The target is a MIP18 family-like domain-containing protein, possibly a single domain of it, and the binder is a nanobody of 119 residues.

Target sequence: MDQNEELKEKIIAELKKIFDPEIPINIYDLGFIYDIGIDNGKVHILMTLTVPGCPIHHILTRQIKEQLSRLDGIEEVDVELTFEPRWSVEKITEDGKARLRELGYNV

Starting nanobody sequence: QVQLVESGGGLVQAGGSLRLSCTASGRTSSIAAMAWFRQAPGKEREFLATVTWNLGHAYYMDSVKGRFTISRDKGKNTVYLQMDSLKPEDTAVYYCTARGFRSGGYDYWGQGTQVTVSS

Structure prediction before any mutation:
Amino acid sequence: MDQNEELKEKIIAELKKIFDPEIPINIYDLGFIYDIGIDNGKVHILMTLTVPGCPIHHILTRQIKEQLSRLDGIEEVDVELTFEPRWSVEKITEDGKARLRELGYNV
Amino acid sequence: QVQLVESGGGLVQAGGSLRLSCTASGRTSSIAAMAWFRQAPGKEREFLATVTWNLGHAYYMDSVKGRFTISRDKGKNTVYLQMDSLKPEDTAVYYCTARGFRSGGYDYWGQGTQVTVSS
Repeated sequence: MDQNEELKEKIIAELKKIFDPEIPINIYDLGFIYDIGIDNGKVHILMTLTVPGCPIHHILTRQIKEQLSRLDGIEEVDVELTFEPRWSVEKITEDGKARLRELGYNV
Repeated sequence: QVQLVESGGGLVQAGGSLRLSCTASGRTSSIAAMAWFRQAPGKEREFLATVTWNLGHAYYMDSVKGRFTISRDKGKNTVYLQMDSLKPEDTAVYYCTARGFRSGGYDYWGQGTQVTVSS
């Protein structure tokens, strides 16, 4: 009954281990993960980036698939990029904002 | 196939509040996000707000930010639009819409519900 909620929490924990190559903030706290769908061992990650055409998309997609494939109960990972809605600084989590302030950003 | 039915529209005085509801039925397990649009007579359809289904990540257009709140109840397959501090300019037909993963956009639309804000 709550197996997908447990798996979602584990997925979030793994996403928090994946960092933006230019900013040492994990992709979940940066607000890059818009949604996580789970369907019979198939995981859909809906994600964004700060601008379209960013070359790090393929790097992050590979890392997401590698990290999530280690979890029990995941047979397949699909990573979908969207810019609707466009990312904004408001999507950064409170933990992400705290980390950015430690690095000197005005957030 | 996903069917969307809006409700909660009506006549309200300026400064008042309304809550719109949109209930999804059919193959709702594939919904990734739901959104609200509106269309005033003679104008193009305007995006207002969206919420992602599983994580609840919301985004608002500046024109409604701070006045409108989008939320969802996964157990009832329903998305809401709480509209506060309504202005006559908010008068429009309000549409609920949904997208699935990998859909490329919003593919499912409700019939619309009229909101009229009188001065």

The site centres on the target's strand residues Tyr34 to Gly37, His44, Leu46 and Glu80, bordered by Lys8 and Lys91 in helices and Pro85 in a loop. The nanobody's CDR2 loop meets Tyr34 to Ile36, while CDR3 reaches across His44 and Leu46 to Glu80. Residues are numbered sequentially along each chain, not by an antibody scheme.

All structures and binding effects here are a prediction model's estimates, and none is measured. Every substitution is in the nanobody, and each mutant is built on and compared with the current lead, initially the starting design.

What happens when CDR3 takes arginine 99 to lysine and phenylalanine 101 to tyrosine?

Result: The mutant is predicted to bind better and becomes the current lead. Tyr101 keeps the ring's contacts with the target's Asp35, Gly37, His44 and Leu46, adding hydrogen bonds to Asp35 and the Gly37 backbone. Lys99 gives up arginine's salt bridge to target Glu80. Elsewhere, nanobody His57 bonds to the target's Ile33 backbone and nanobody Lys74 pairs with target Glu5. The new hydroxyl may help, but neither substitution is tested alone.

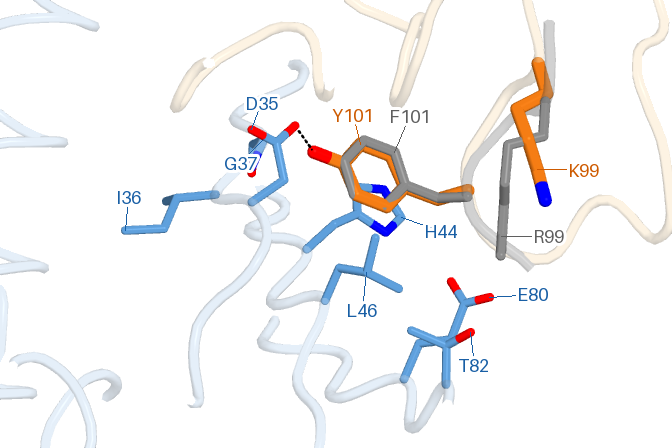
Arginine 99 to lysine and phenylalanine 101 to tyrosine, with old side chains gray, new ones orange, and target residues including Asp35, His44 and Glu80 blue. The close-ups each come from a single predicted structure, whose polar contacts are dashed; only those that persist from model to model count as bonds in the text.

How does the lead respond to threonine 52 to tyrosine and leucine 55 to arginine in CDR2, plus tyrosine 101 to asparagine?

Result: It is predicted to bind far worse, and cannot be placed reliably on the target. In the lead, Thr52 hydrogen-bonds to the target's Tyr34 backbone, and Leu55 lies along target Ile33 to Ile36. Crowding at 52, a charge at 55 or the missing ring at 101 could each be responsible.

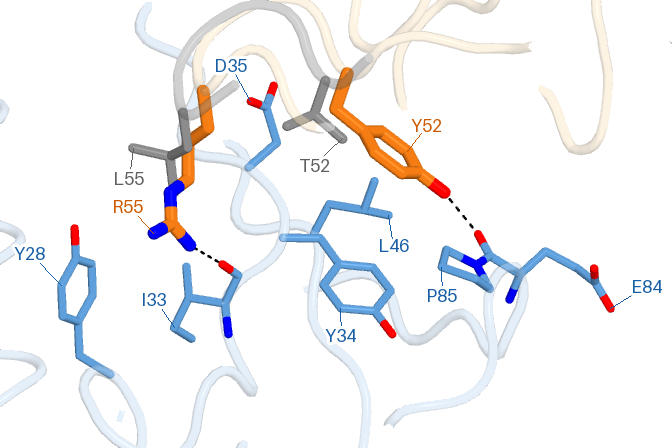
Leucine 55 to arginine and threonine 52 to tyrosine, near target Ile33, Tyr34 and Asp35.

What about tyrosine 59 to phenylalanine in CDR2, with arginine 102 to threonine in CDR3?

Result: This pair is predicted to bind far worse, with no dependable pose. Tyr59 rests against the target's Pro85, as phenylalanine in principle could. Arg102 forms a salt bridge with target Asp78, bonds to the Val79 backbone and lies against Glu80. Threonine lacks that charge and reach, though its share of the loss is unknown.

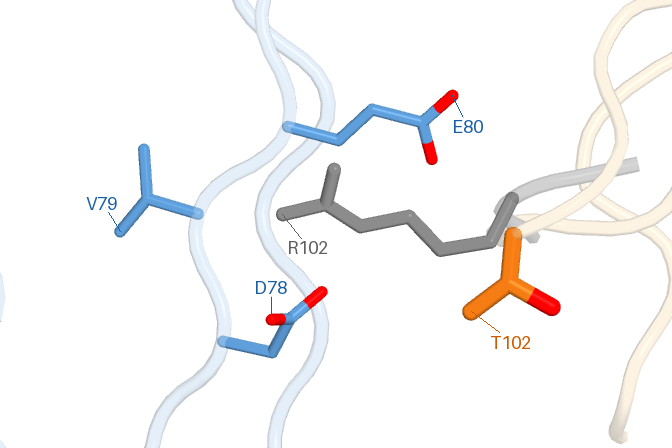
Arginine 102 to threonine, beside target Asp78, Val79 and Glu80.

What follows from arginine 27 to alanine in CDR1, with asparagine 54 to leucine and tyrosine 59 to aspartate in CDR2?

Result: The mutant is predicted to bind worse. Ala27 loses a salt bridge to the target's Asp39. Leu54 touches target Lys8 and Ile36 and keeps a backbone bond to Asp35, but cannot make asparagine's side-chain hydrogen bonds to Asp35 and the Ile36 backbone. Asp59 gains a salt bridge and a hydrogen bond with target Arg86, while nanobody Lys74 loses its partner. The losses apparently outweigh the gains.

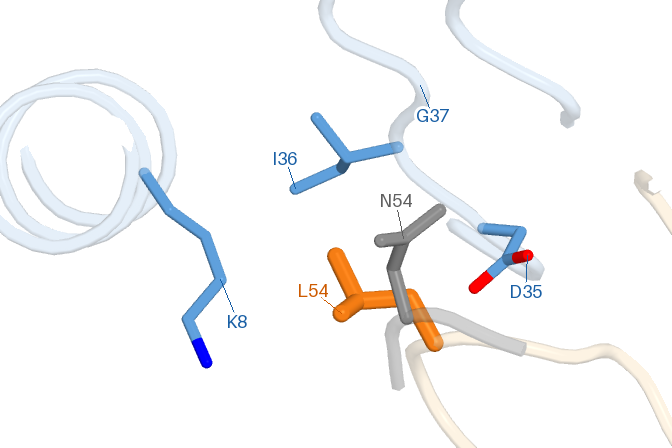
Asparagine 54 to leucine, among target Lys8, Asp35 and Ile36.

How do alanine 32 to tyrosine in CDR1, tyrosine 101 to phenylalanine and arginine 102 to leucine fare together?

Result: They yield a mutant predicted to bind far worse, whose position is uncertain. Ala32 only grazes the target's Asp35, so a tyrosine may not fit. Leucine brings a nonpolar group toward acidic target Asp78 and Glu80. Phe101 is a less likely cause, since the starting design accommodates it.

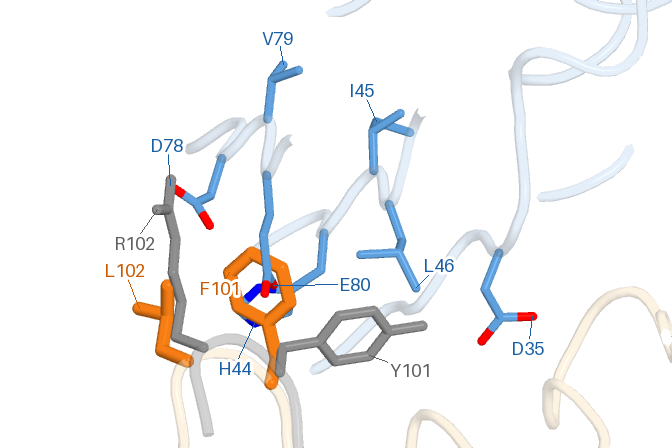
Tyrosine 101 to phenylalanine and arginine 102 to leucine, overlaid on the lead's pose near target His44, Leu46 and Glu80.

What is the effect of threonine 52 to valine with arginine 102 to serine?

Result: The nanobody is predicted to bind far worse, and no trustworthy arrangement emerges. Valine has threonine's shape but no hydroxyl to offer the target's Tyr34 backbone, and serine cannot form a salt bridge with target Asp78. Either loss could matter.

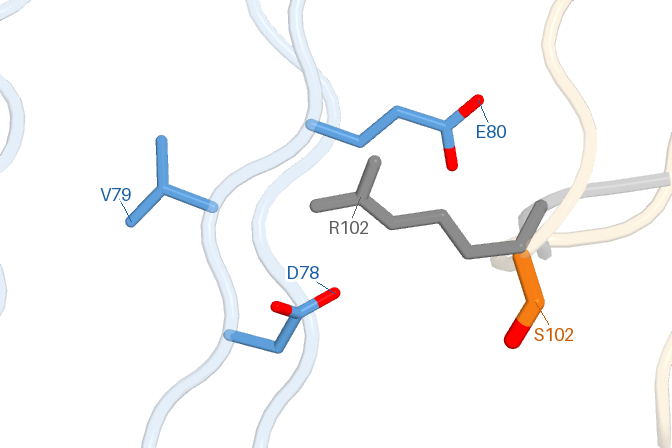
Arginine 102 to serine, next to target Asp78, Val79 and Glu80.

And histidine 57 to isoleucine in CDR2, combined with arginine 102 to tyrosine?

Result: This mutant is predicted to bind far worse, without settling into a clear pose. His57 lies against the target's Tyr34 and hydrogen-bonds to the Ile33 backbone, a bond isoleucine's side chain cannot make. Tyr102 puts a bulky neutral ring where a flexible cation meets target acids. The two effects cannot be separated.

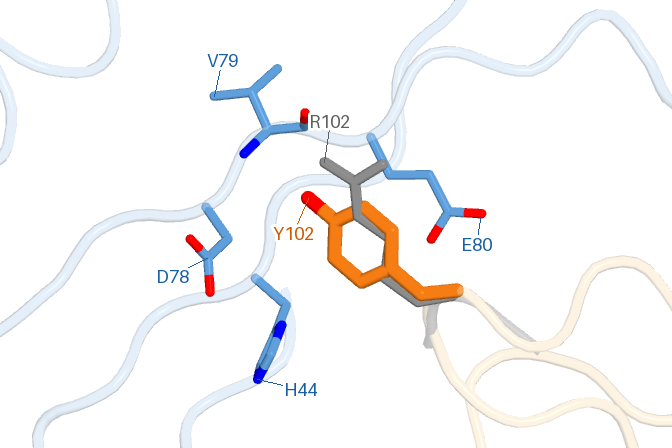
Arginine 102 to tyrosine, near target His44, Asp78 and Glu80.

What comes of alanine 33 to methionine in CDR1, tyrosine 101 to phenylalanine and arginine 102 to glycine?

Result: The combination is predicted to bind better, and all of it is carried forward. Met33 reaches the target's nonpolar Leu46 and Pro85, where alanine makes no lasting contact. Phe101 keeps the ring contacts without tyrosine's hydrogen bonds, and Gly102 retains just the backbone bond to target Glu80. CDR2 also shifts: His57 lets go, while Thr50 meets target Pro85 and Tyr59 meets target Tyr34 and Lys91.

Arg102's salt bridge is therefore dispensable in this setting. Added hydrophobic contact or glycine's flexibility may compensate, but no single substitution can be credited.

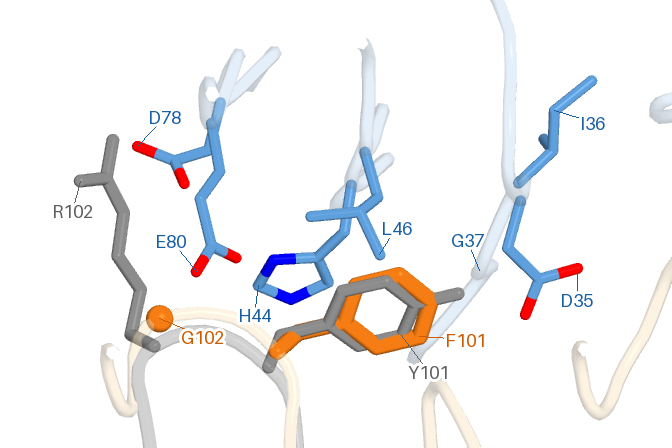
Tyrosine 101 to phenylalanine and arginine 102 to glycine, with target Asp35, His44, Leu46 and Glu80.

What does serine 29 to phenylalanine do in CDR1?

Result: The mutant is predicted to bind about as well as the current lead, and is not kept. Serine brushes the target's Asp39, and phenylalanine leans on it more fully. A nonpolar ring probably gains little from a carboxylate.

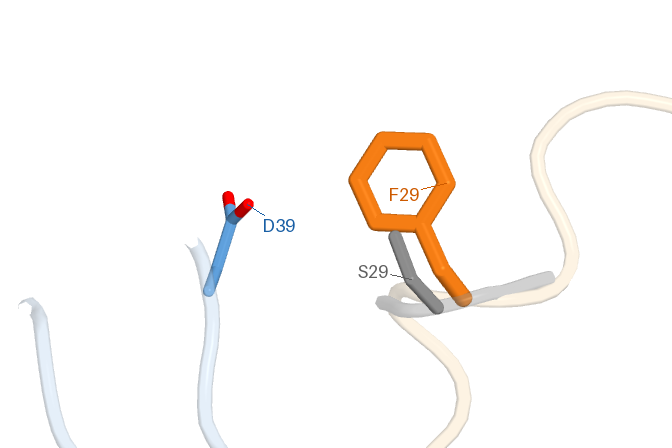
Serine 29 to phenylalanine, beside target Asp39.

How does asparagine 54 to tyrosine fare alone?

Result: It is predicted to bind far worse. Tyr54 touches the target's Lys8 and keeps the backbone bond to Asp35, but loses asparagine's side-chain bonds and close fit with Asp35 and Ile36. New contacts from nanobody Trp53, Leu55 and Phe101 do not make up for it. This spot seems to need a compact amide.

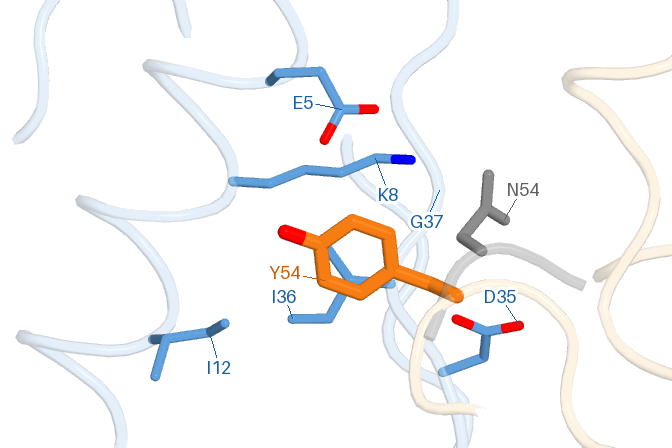
Asparagine 54 to tyrosine, near target Lys8, Asp35 and Ile36.

What happens with phenylalanine 101 to leucine?

Result: With this change alone, the nanobody is predicted to bind far worse and has no reliable placement. Phe101 covers the target's Asp35, Gly37, His44 and Leu46. Glycine's lack of a side chain leaves room for a flat ring, which branched leucine probably cannot mimic despite being hydrophobic.

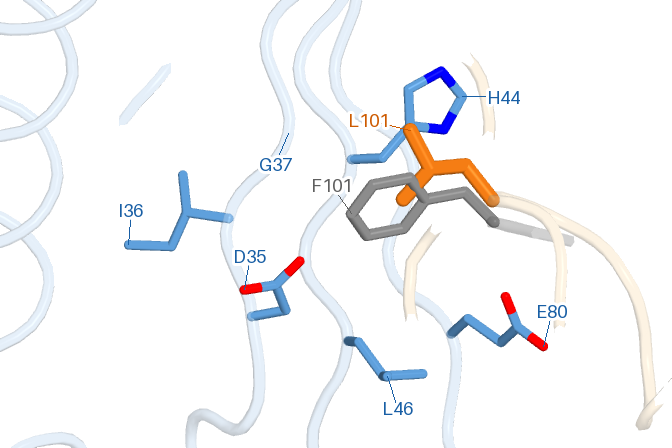
Phenylalanine 101 to leucine, over target Asp35, Gly37, His44 and Leu46.

What about alanine 32 to tyrosine with asparagine 54 to valine?

Result: The mutant is predicted to bind far worse, leaving its pose in doubt. Ala32 lightly touches the target's Asp35 and Leu46, so tyrosine may crowd them. Valine removes the amide that bonds to target Asp35 and Ile36, which might be enough by itself.

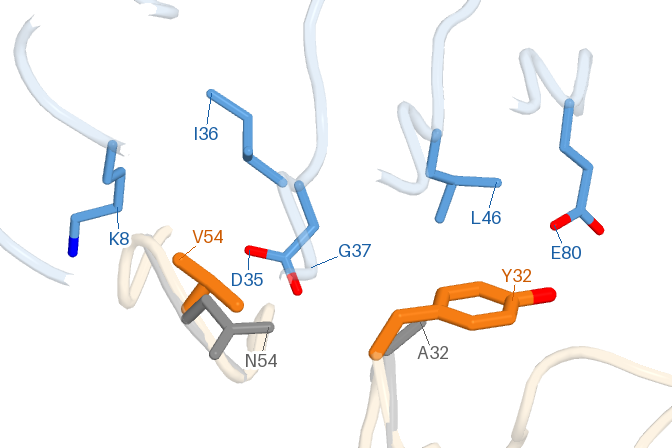
Asparagine 54 to valine and alanine 32 to tyrosine, overlaid on the lead's pose near target Asp35, Ile36 and Leu46.

How does the lead take serine 29 to aspartate, methionine 33 to serine and, in CDR3, glycine 100 to leucine?

Result: It is predicted to bind far worse, and the model finds no convincing complex. Asp29 could repel the target's Asp39, and Ser33 is probably too short to reach target Leu46 and Pro85. Leu100 adds bulk where glycine just skims target Glu80. Which matters most is unresolved.

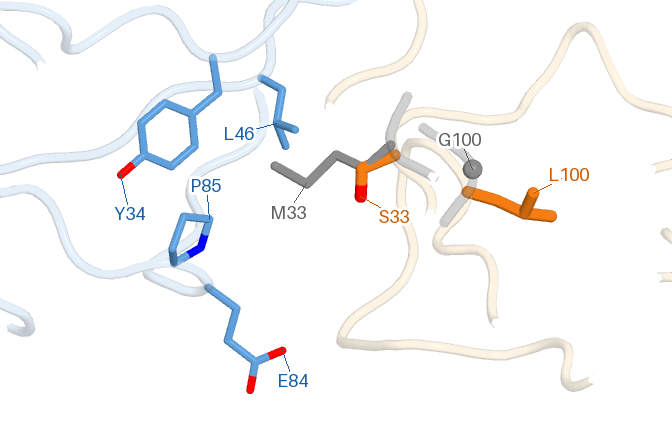
Methionine 33 to serine and glycine 100 to leucine, with target Tyr34, Leu46 and Pro85.

What does glycine 100 to valine do by itself?

Result: This mutant is predicted to bind better and takes over as the current lead. The contacts do not explain why: glycine's faint touch on the target's Glu80 disappears, and valine makes no persistent contact. It may stiffen CDR3 in a useful shape.

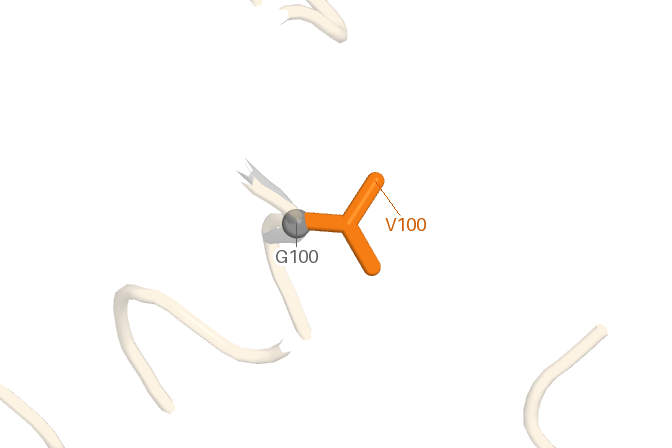
Glycine 100 to valine, with no target residue near enough to be drawn.

What follows from asparagine 54 to glycine with phenylalanine 101 to tryptophan?

Result: Together they give a design predicted to bind far worse. Gly54 makes only backbone bonds, to the target's Lys8 and Asp35. Trp101 keeps the ring contacts and adds target Ile45, but nanobody Arg27, Met33 and Lys99 lose hold of target Asp39, Pro85 and Leu46, respectively. The larger ring may displace its neighbours, though the missing amide could also explain the drop.

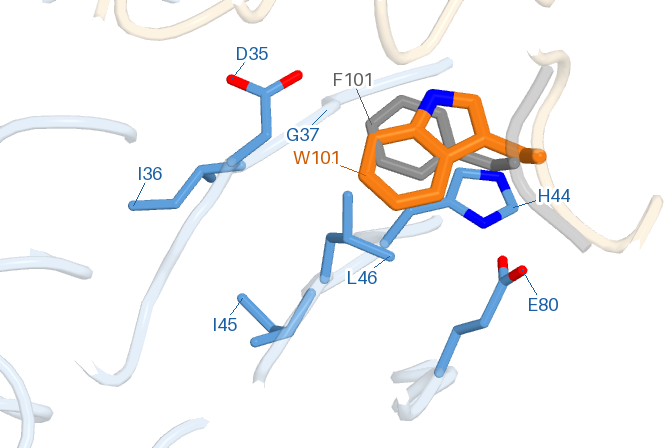
Phenylalanine 101 to tryptophan, against target Gly37, His44, Ile45 and Leu46.

How does threonine 52 to leucine fare?

Result: The mutant is predicted to bind far worse, and its docking is uncertain. Thr52 fits against the target's Tyr34 and Asp35 and bonds to the Tyr34 backbone. Leucine is larger and has no hydroxyl. Since the valine and tyrosine mutants also lose ground, albeit with other changes, a small hydrogen-bonding side chain seems important.

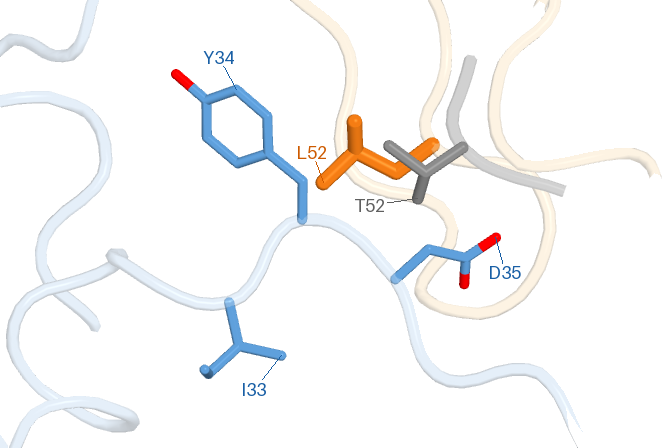
Threonine 52 to leucine, beside target Ile33, Tyr34 and Asp35.

The best design overall carries alanine 33 to methionine, arginine 99 to lysine, glycine 100 to valine and arginine 102 to glycine, with phenylalanine restored at 101. It is predicted to bind far better than the starting nanobody, and its interface is modelled with confidence.

Final nanobody sequence: QVQLVESGGGLVQAGGSLRLSCTASGRTSSIAMMAWFRQAPGKEREFLATVTWNLGHAYYMDSVKGRFTISRDKGKNTVYLQMDSLKPEDTAVYYCTAKVFGSGGYDYWGQGTQVTVSS

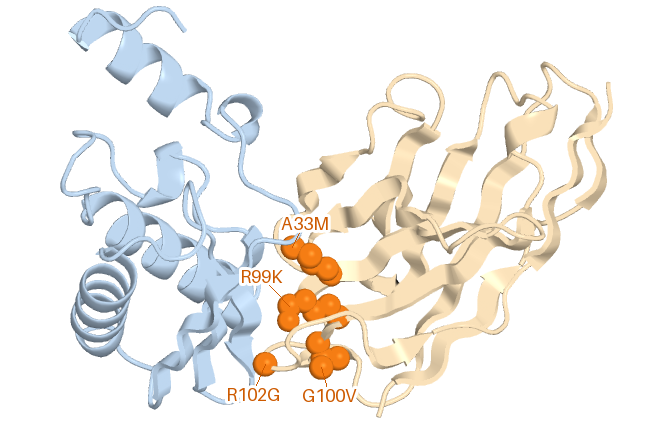
The whole final complex, with the target pale blue, the nanobody pale orange and side chains that differ from the start as orange spheres.

What does this target want from a binder?

The predictions favor small polar side chains along the target's Tyr34 to Ile36, supplied by nanobody Thr52 and Asn54, with Leu55 alongside. They favor a phenylalanine or tyrosine ring at 101 over target Gly37, His44 and Leu46. Single substitutions give the firmest support at 52, 54 and 101, and for valine over glycine at 100.

The best design also covers target Pro85 with Met33, Thr50 and Tyr59, and bonds to target Glu80 through the Gly102 backbone. Its Arg27, Lys65 and Lys99 pair with target Asp39, Glu90 and Glu80, respectively, though their separate worth is untested.

The predictions argue against bulky or nonpolar replacements at 52 and 54, and against losing the ring at 101. Tyrosine at 32, tryptophan at 101, and threonine, serine, leucine or tyrosine at 102 are suspect, but only from combined mutants.